A phenylalanine followed directly by a leucine gives this site its character: a greasy patch on a DNA-binding protein from Clostridium, with charged and polar residues close by. The target, possibly one domain of a longer protein, has this sequence: MSKSTIVYKTREVAEMTKKPVATITNEIRKGNIKATKVGKEYLIPQIELYRFLGIETTPQDMDRELYIKDLENKIRVYEFKIKSLKNAIESVENVLRY

The pair is F52 and L53. Around it lie T17, K19, T23, I24 and E27. The loop that follows, G54 to T58, leads to P59 and then to a helical stretch where M62 and L66 sit among the acidic residues D63, E65 and D70. A binder must therefore satisfy both oily and charged neighbors.

The binder is a nanobody, a single antibody domain that reaches its target mainly through three variable loops, CDR1 to CDR3. Numbering runs sequentially along each chain. The starting design is the first incumbent: QVQLVESGGGLVQAGGSLRLSCAASGFAVSDANTYWYRQAPGKEREWVAAIYRVWGYTRYADSVKGRFTISRDNAKNTVYLQMNSLKPEDTAVYYCNVRRKNPSGRKEEYWGQGTQVTVSA

This is the structural model for those sequences.
């Protein structure tokens, strides 16, 4: 994997969540937050923090996903219309040959 | 049976404040993720703020950061959206949205009927 992964220290997570550092550390020790220990510090990947908090998809990402699905449906409708027009053109061409 | 009732909308001058309420019944708000969305006439619905089940963690859209605050009162089973420094572009119908797992483990999503917020220049 060539892309950087966003990681947080326990203090950063404590600030973000407004919880004591000890609370964050306890959840790591319980196995509820998966983290990597480097020296005496835990590094918490953003994806693991979001999974723990229940943020699998942000509300903004969900709105974007809905918009993308709407566009995909519109594309399908247009593709169907194009195919129908092509079939109609072929039908006219066939009649003119005979 | 799950119900969500929004209230607190109204007409307010620019720079003013409103507090929206989303009163829930049929489940505890502490067991669910709660979101505020808004939709202006002729525009697509957009996310505004979220409060998550775990630790009451909050997130905001960039357009409202520093002006809006989402909060939760477990005793009243109500989620609030405090809106300060309101601008005319905040004019919209505001919707409460709840996402939870029911006792059988299935994911459920509920919407309120919406409350109108109108901000005059």
């Amino acid at each position: 994997m060539s892309k950087s992964t966003i990681v947080y220290k326990t203090r950063e997570v404590a600030e973000m969540t407004k919880k004591p550092v000890a609370t964050i550390t306890n959840e790591i020790r319980k196995g509820n937050i998966k983290a990597t220990k480097v020296g005496k510090e835990y590094l918490i990947p953003q994806i693991e923090l979001y999974r723990f908090l229940g943020i699998e998809t942000t509300p903004q990402d969900m709105d974007r996903e809905l918009y993308i699905k709407d566009l995909e449906n519109k594309i399908r409708v247009y593709e169907f219309k194009i195919k129908s027009l092509k079939n109609a053109i072929e039908s006219v061409e066939n009649v003119l040959r005979y | 049976q799950v119900q969500l009732v929004e209230s607190g909308g109204g007409l307010v001058q620019a720079g003013g404040s409103l507090r929206l309420s989303c009163a829930a019944s049929g489940f505890a708000v502490s067991d669910a993720n709660t979101y505020w969305y808004r939709q202006a006439p002729g525009k697509e619905r957009e996310w505004v703020a979220a409060i998550y089940r775990v630790w009451g963690y909050t997130r905001y859209a960039d357009s409202v950061k520093g002006r809006f605050t989402i909060s939760r009162d477990n005793a009243k089973n109500t989620v609030y959206l405090q809106m300060n420094s309101l601008k005319p572009e905040d004019t919209a119908v505001y919707y409460c949205n709840v996402r939870r797992k029911n006792p059988s483990g299935r994911k459920e999503e509920y919407w309120g009927q919406g409350t109108q917020v109108t901000v005059s220049a």

Every structure and every verdict on binding here is computed, not measured, and may be mistaken. Each round tests mutations on the incumbent, which is replaced only when a variant is predicted to bind better.

### Round 1: W55->L and R99->V

W55, in CDR2 of the binder, lies against the target's T17, K19, T23, I24, E27, F52 and L53. R99, in CDR3, rests on M62. Both mutations shorten the side chain; the second also removes a positive charge.

Together, W55->L and R99->V likely disfavor complex formation, by a wide margin, and the incumbent stays. The variant's modelled pose is too uncertain to give contacts for either new residue. A plausible reason is that leucine is too small to cover what tryptophan covered, though the loss of R99 may contribute.

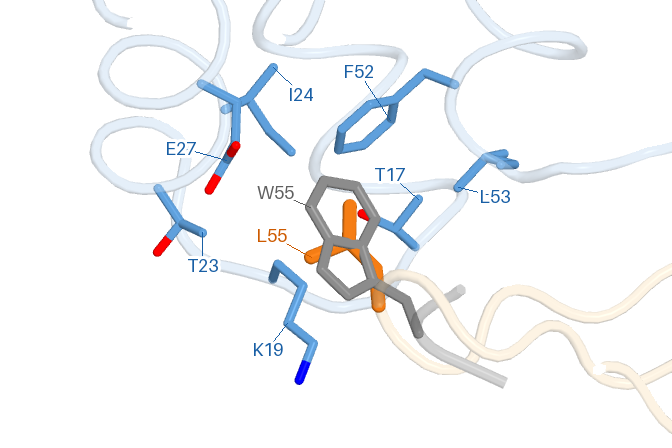
Close-up of W55->L near T17, K19, T23, I24, E27, F52 and L53 of the target, with the old side chain gray, the new one orange and target residues blue. The close-ups each come from a single predicted structure, whose polar contacts are dashed; the text follows the consensus of the predictions, so the two can differ.

### Round 2: Y52->H and Y57->H

Two CDR2 tyrosines change to histidine. Y52 packs against the target's I55; Y57 reaches M16, T17, L53 and I55.

The double variant looks like a much worse binder than the incumbent, as far as the prediction goes, and is dropped. No reliable placement emerges for either histidine. Histidine is smaller and more polar than tyrosine, which probably suits these largely nonpolar contacts less well.

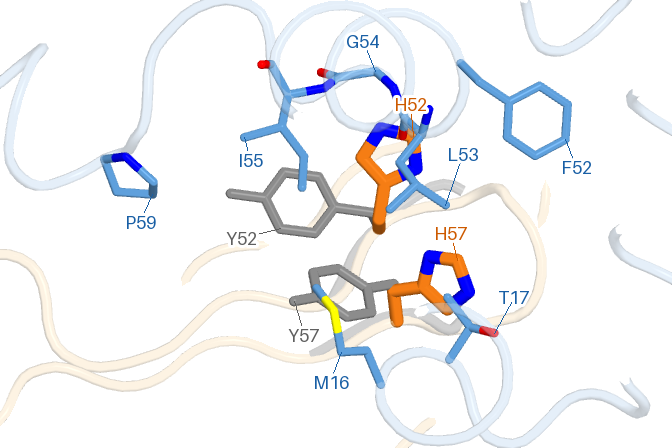
Y52->H and Y57->H, laid onto the earlier design's pose, near M16, T17, F52, L53, G54, I55 and P59 of the target.

### Round 3: Y52->V and Y57->S

The same two tyrosines, with the same contacts to I55 and to M16, T17, L53 and I55, now become valine and serine. One replacement is oily but small, the other small and polar.

Engineered into the incumbent, the pair is predicted to loosen binding to the target severely, so the incumbent is unchanged. Again the model cannot settle the new side chains. Both mutations remove an aromatic ring, and the lost bulk is the likeliest common cause; the pair does not show which loss matters more.

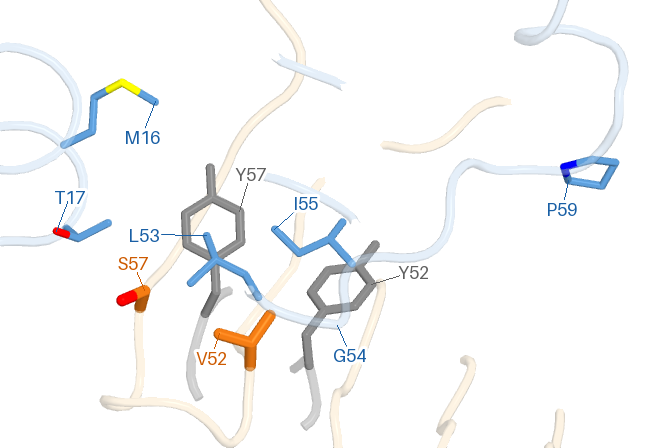
Close-up of Y57->S and Y52->V near M16, T17, L53, G54, I55 and P59 of the target.

### Round 4: Y52->I and W55->R

Y52, on the target's I55, becomes isoleucine. W55, spread over T17, K19, T23, I24, E27, F52 and L53, becomes arginine, which is long but charged.

Applied to this binder, the two mutations are predicted to be strongly detrimental to binding the target. They are not carried forward, and their contacts cannot be read with confidence. Arginine might pair with E27, but it would also bring charge to F52 and L53 and sit near the positive K19, a poor exchange for an aromatic ring.

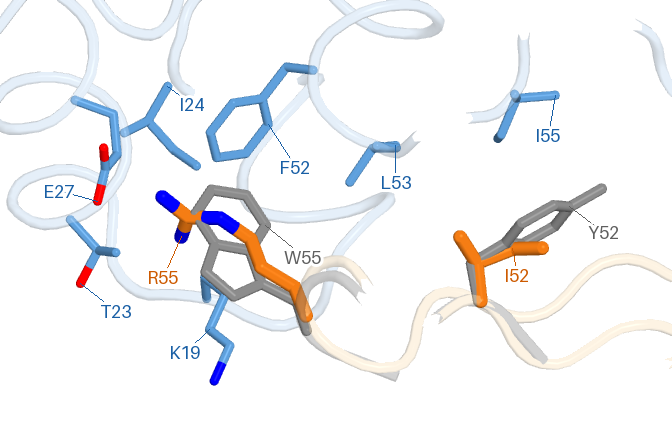
W55->R and Y52->I, laid onto the earlier design's pose, near K19, T23, I24, E27, F52, L53 and I55 of the target.

### Round 5: Y52->G and R59->S

Here Y52 loses its side chain altogether, and R59, also in CDR2, becomes serine. In the incumbent both residues pack on the target's I55.

Within the binding region of the binder, this pair is expected to disfavor binding to the target. The loss is clear, and the incumbent remains. Neither new residue has a dependable position in the model. Glycine and serine offer little surface to I55, which may be reason enough.

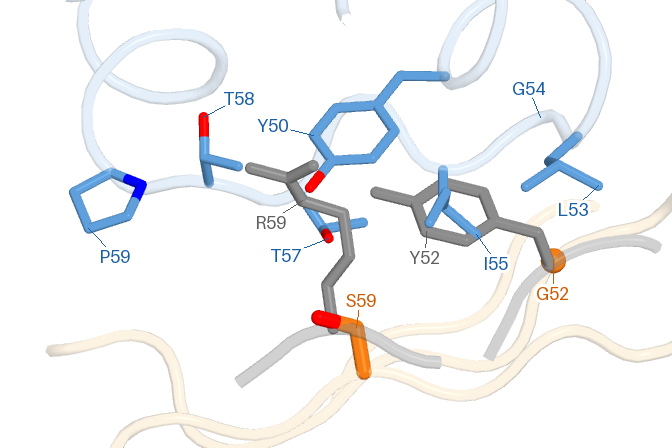
Close-up of Y52->G and R59->S near Y50, L53, G54, I55, T57, T58 and P59 of the target.

### Round 6: R53->T and E109->V

R53 in CDR2 and E109 in CDR3 have no steady contact with the target. Each mutation replaces a charged side chain with a smaller, uncharged one.

R53->T with E109->V likely favors complex formation, and the double mutant becomes the new incumbent. Yet T53 and V109 make no steady contact either, so the interface does not explain the gain. Removing a negative charge from a binder that faces an acidic target could help, but that is only a guess, and the two mutations were not separated.

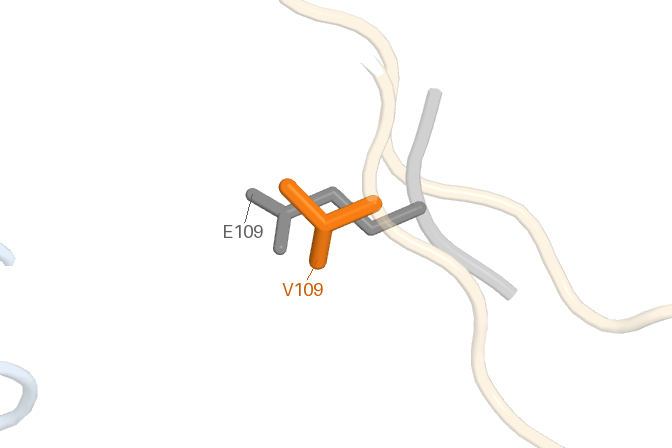
Close-up of E109->V, with no target residue near enough to be drawn.

### Round 7: V54->I and R99->T

V54 in CDR2 packs on the target's F52 and L53; isoleucine is slightly larger. R99 in CDR3 packs on M62; threonine is shorter and uncharged.

The variant looks like a worse binder than the incumbent, in prediction, and is set aside. I54 keeps both of V54's contacts, while T99 only grazes M62. The weakened contact at position 99 is the visible difference, though it cannot be given sole blame.

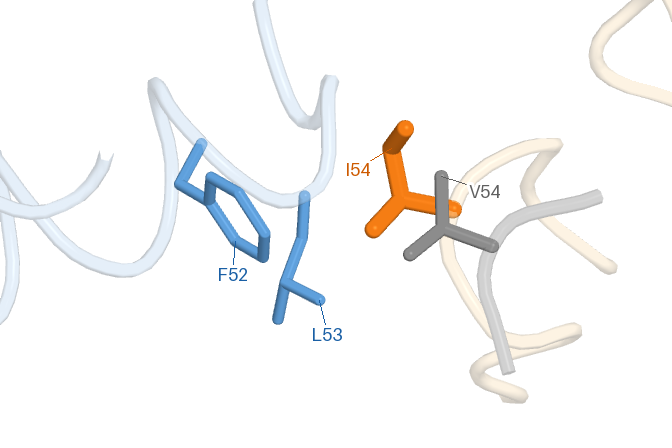
Close-up of V54->I near F52 and L53 of the target.

### Round 8: Y57->W and R59->I

Y57, touching M16, T17, L53 and I55, becomes the larger tryptophan. R59, which packs on P59 of the target in the current incumbent, becomes isoleucine.

Engineered into the incumbent, the two mutations are predicted to loosen binding to the target greatly, and they are discarded. The model finds no trustworthy arrangement for them. Tryptophan may be too bulky for the space tyrosine fills, but the simultaneous change at 59 leaves this open.

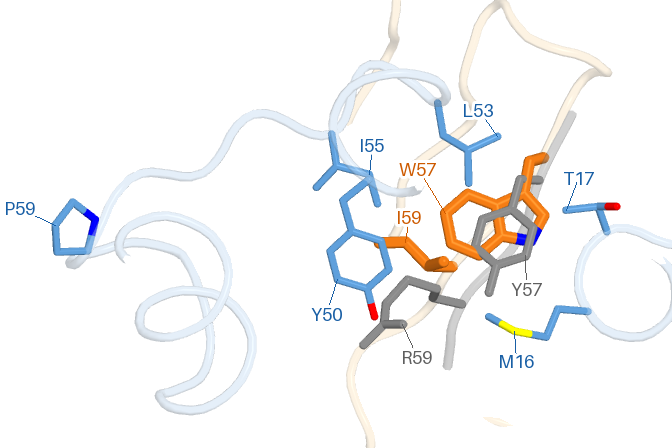
Close-up of Y57->W and R59->I near M16, T17, Y50, L53, I55 and P59 of the target.

### Round 9: A28->N and K107->R

A28 in CDR1 has no steady contact with the target. K107 in CDR3 forms a salt bridge with the target's E56, and arginine would keep its positive charge.

Applied to this binder, the pair is predicted to be neutral for binding the target, so the incumbent is kept. N28 remains without contact. R107 only skims E56 and T57, and Y52 loses its packing on G54. If the salt bridge really is lost, it may have contributed little.

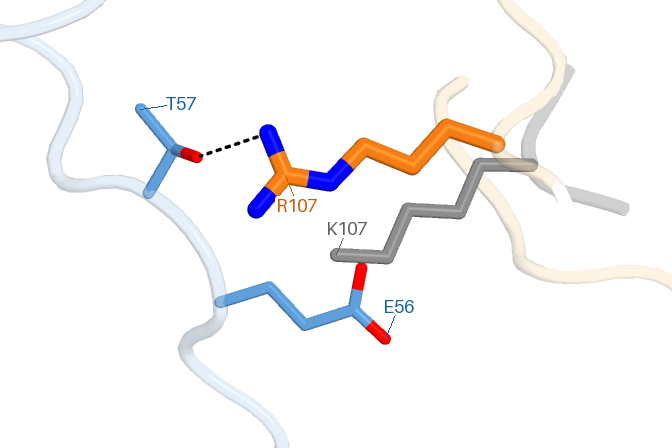
Close-up of K107->R near E56 and T57 of the target, with the old binder laid onto the new pose.

### Round 10: R59->W and N97->L

R59 in CDR2 packs on the target's P59. N97 in CDR3 has no steady contact. Both polar side chains give way to nonpolar ones.

Within the binding region of the binder, this pair is expected to favor binding to the target, and it is carried forward as the new incumbent. W59 now covers Y50, I55, T58 and P59, and L97 packs on L66, as does the binder's R45. The side chains of Y35 and Y52 gain hydrogen bonds to the backbone of T57, while Y52 gives up G54. Greater nonpolar contact is the likely benefit, shared between the two mutations.

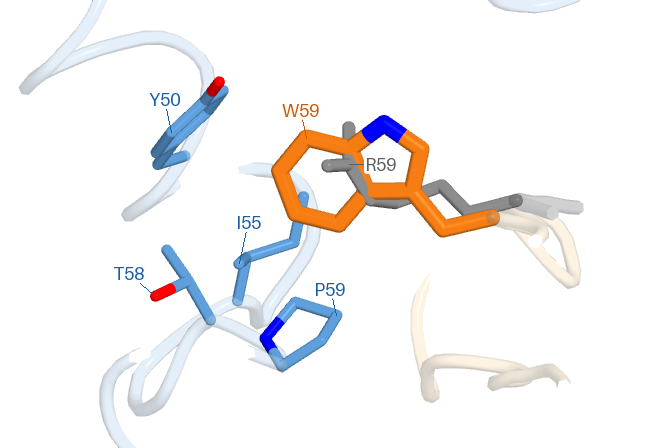
Close-up of R59->W near Y50, I55, T58 and P59 of the target.

### Round 11: N33->L and Y57->K

N33 in CDR1 uses its side chain to hydrogen-bond the backbone of the target's G54. Y57 packs on M16, T17, L53 and I55. Leucine cannot make such a hydrogen bond, and lysine brings a charge.

N33->L with Y57->K likely disfavors complex formation, heavily, and the incumbent survives. Neither replacement can be placed with confidence. A lost polar link and a charge among nonpolar neighbors are both reasonable suspects.

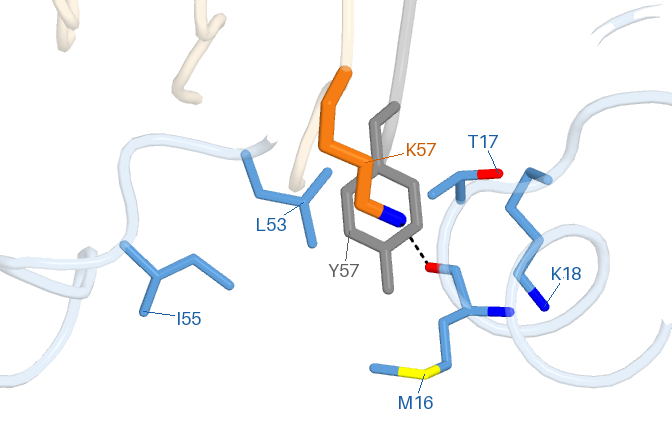
Close-up of Y57->K near M16, T17, K18, L53 and I55 of the target.

### Round 12: Y52->M and Y57->F

Y52 packs on the target's I55 and hydrogen-bonds the backbone of T57. Y57 touches M16, T17, L53 and I55. Phenylalanine keeps the ring but loses the hydroxyl; methionine loses both.

The variant looks like a far worse binder than the incumbent, by prediction, and is rejected. M52 still packs on I55, and F57 keeps all its partners except M16. The hydrogen bond from position 52 is gone, as are those from N33 to G54, Y35 to T57 and Y37 to D63. Packing alone, it seems, does not make up for this polar network.

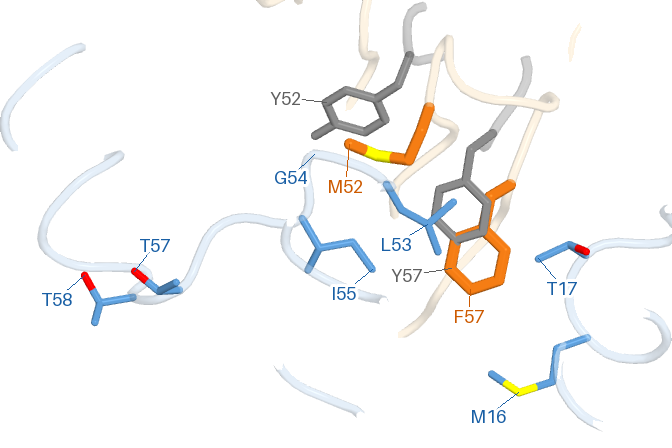
Close-up of Y57->F and Y52->M near M16, T17, L53, G54, I55, T57 and T58 of the target.

### Round 13: W55->F and W59->R

W55 covers T17, K19, T23, I24, E27 and F52 of the target; phenylalanine is a smaller aromatic. W59, on Y50, I55, T58 and P59, returns to the arginine of the starting design.

Engineered into the incumbent, the pair is predicted to loosen binding to the target, and it goes no further. F55 keeps every listed neighbor but E27, whereas R59 holds only I55. Hydrogen bonds from Y35, Y37 and Y52 disappear, despite small new contacts from Y52 to G54 and V109 to E65. The reduced contact at 59 is the more obvious loss, but the cause remains shared.

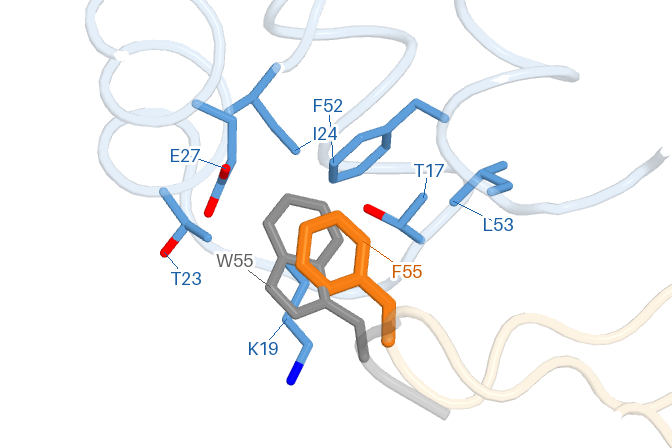
Close-up of W55->F near T17, K19, T23, I24, E27, F52 and L53 of the target.

### Round 14: Y35->F and R99->K

Y35 in CDR1 hydrogen-bonds the backbone of the target's T57 and packs on M62. R99 in CDR3 forms salt bridges with E56 and E65, and also hydrogen-bonds and packs on T57. The mutations remove a hydroxyl and exchange one positive side chain for another.

Applied to this binder, the pair is predicted to be beneficial for binding the target, and it becomes the new incumbent. F35 packs on T57 and M62. K99 keeps E65 and T57 but not E56. N33 gains hydrogen bonds to the backbone of E56 and T57, and Y52 regains G54. These new links may offset the lost ones; which mutation brings them is unknown.

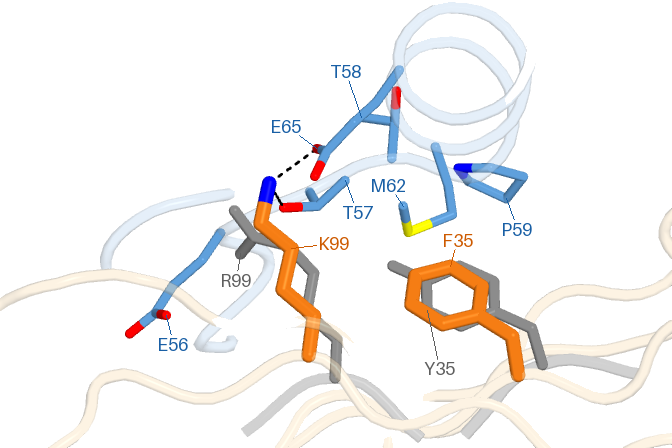
Close-up of R99->K and Y35->F near E56, T57, T58, P59, M62 and E65 of the target.

### Round 15: T53->H and W55->F

T53 in CDR2 has only slight contact with the target's L53 and G54. W55 again spans T17, K19, T23, I24, E27, F52 and L53. Histidine is bulkier than threonine, and phenylalanine smaller than tryptophan.

Within the binding region of the binder, these mutations are expected to disfavor binding to the target strongly, so the incumbent holds. The resulting pose is too unsure to interpret. Crowding by H53 and weaker coverage by F55 are both possible.

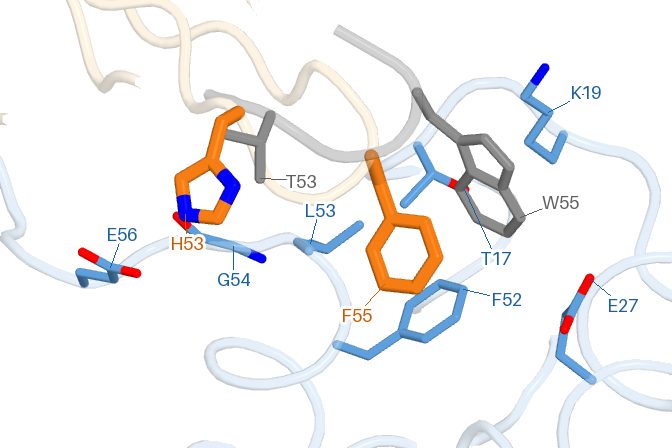
W55->F and T53->H, laid onto the earlier design's pose, near T17, K19, E27, F52, L53, G54 and E56 of the target.

### Round 16: N33->Y and Y52->S

N33 now hydrogen-bonds the backbone of the target's G54, E56 and T57. Y52 packs on G54 and I55 and hydrogen-bonds the backbone of T57. One mutation inserts a large ring; the other removes one.

N33->Y with Y52->S likely disfavors complex formation, by a large margin, and is not adopted. No contact of either new residue can be trusted. Tyrosine is much larger than asparagine and may not fit where N33 does, while serine is too small to replace Y52's packing.

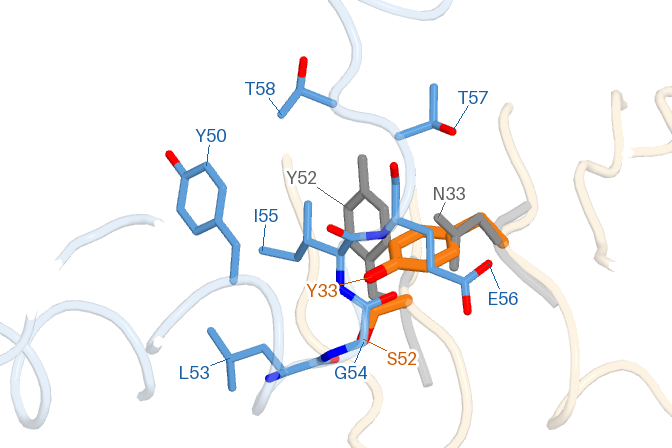
N33->Y and Y52->S, laid onto the earlier design's pose, near Y50, L53, G54, I55, E56, T57 and T58 of the target.

### Round 17: F35->A and V54->S

F35 packs on the target's T57 and M62. V54 packs on F52 and L53, and its backbone hydrogen-bonds that of L53. Both mutations trim nonpolar side chains.

The variant looks like a much worse binder than the incumbent, in the model's estimate, and is turned down. A35 has no steady contact. S54 keeps the backbone link and packing on L53 and gains a hydrogen bond to the backbone of F52, but no longer packs on F52. N33 loses its bonds to E56 and T57, and R45 its packing on L66. Lost nonpolar contact is the likely common thread.

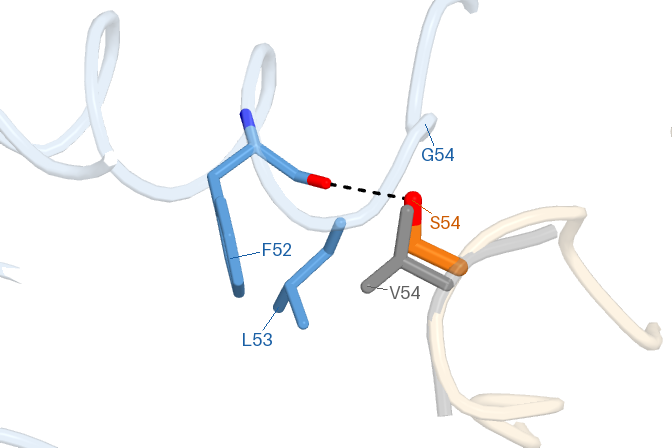
Close-up of V54->S near F52, L53 and G54 of the target.

### The final design

The best design is the incumbent from round 14, carrying R53->T, E109->V, R59->W, N97->L, Y35->F and R99->K. It is predicted to bind far better than the start, through a confidently modelled interface. Its sequence is: QVQLVESGGGLVQAGGSLRLSCAASGFAVSDANTFWYRQAPGKEREWVAAIYTVWGYTWYADSVKGRFTISRDNAKNTVYLQMNSLKPEDTAVYYCLVKRKNPSGRKEVYWGQGTQVTVSA

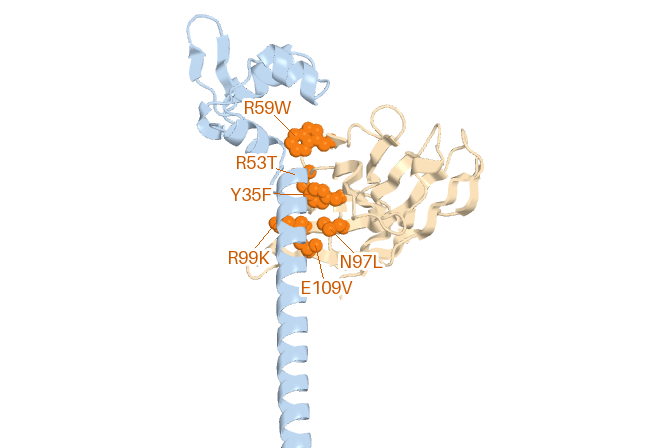
The whole final complex, with the target pale blue, the binder pale orange and the side chains that differ from the start shown as orange spheres.

### What this target wants from a binder

The predictions favor broad aromatic side chains from CDR2. W55 covers F52, L53 and their neighbors; leucine, arginine and phenylalanine there all appeared in weaker variants, though always beside a second mutation. Y57 is similar: histidine, serine, tryptophan, lysine and even phenylalanine came with large predicted losses. Y52 seems to need both its ring, for I55, and its hydrogen bond to T57, since none of six replacements came with a gain.

Position 59 favors tryptophan, which spreads over Y50, I55, T58 and P59; serine, isoleucine and a return to arginine all accompanied losses. Position 54 favors a small nonpolar residue, with valine preferred to isoleucine or serine in the pairs tried. Leucine at 97 adds contact with L66, but its own share of the gain is unknown.

The loop from G54 to T57 favors a polar partner with exposed backbone to bind. N33 fills that role, and neither leucine nor tyrosine replaced it successfully. Position 35 favors an aromatic residue against T57 and M62, and alanine looks too small. Position 99 favors a positive charge facing E65: lysine came with a gain, valine and threonine with losses.

What to avoid is shrinking the aromatic residues, placing charge against the F52 and L53 patch, or giving up the hydrogen bonds to the loop's backbone. Because every round changed two residues, these are leanings rather than rules, and single mutations tested at the bench would be the way to confirm them.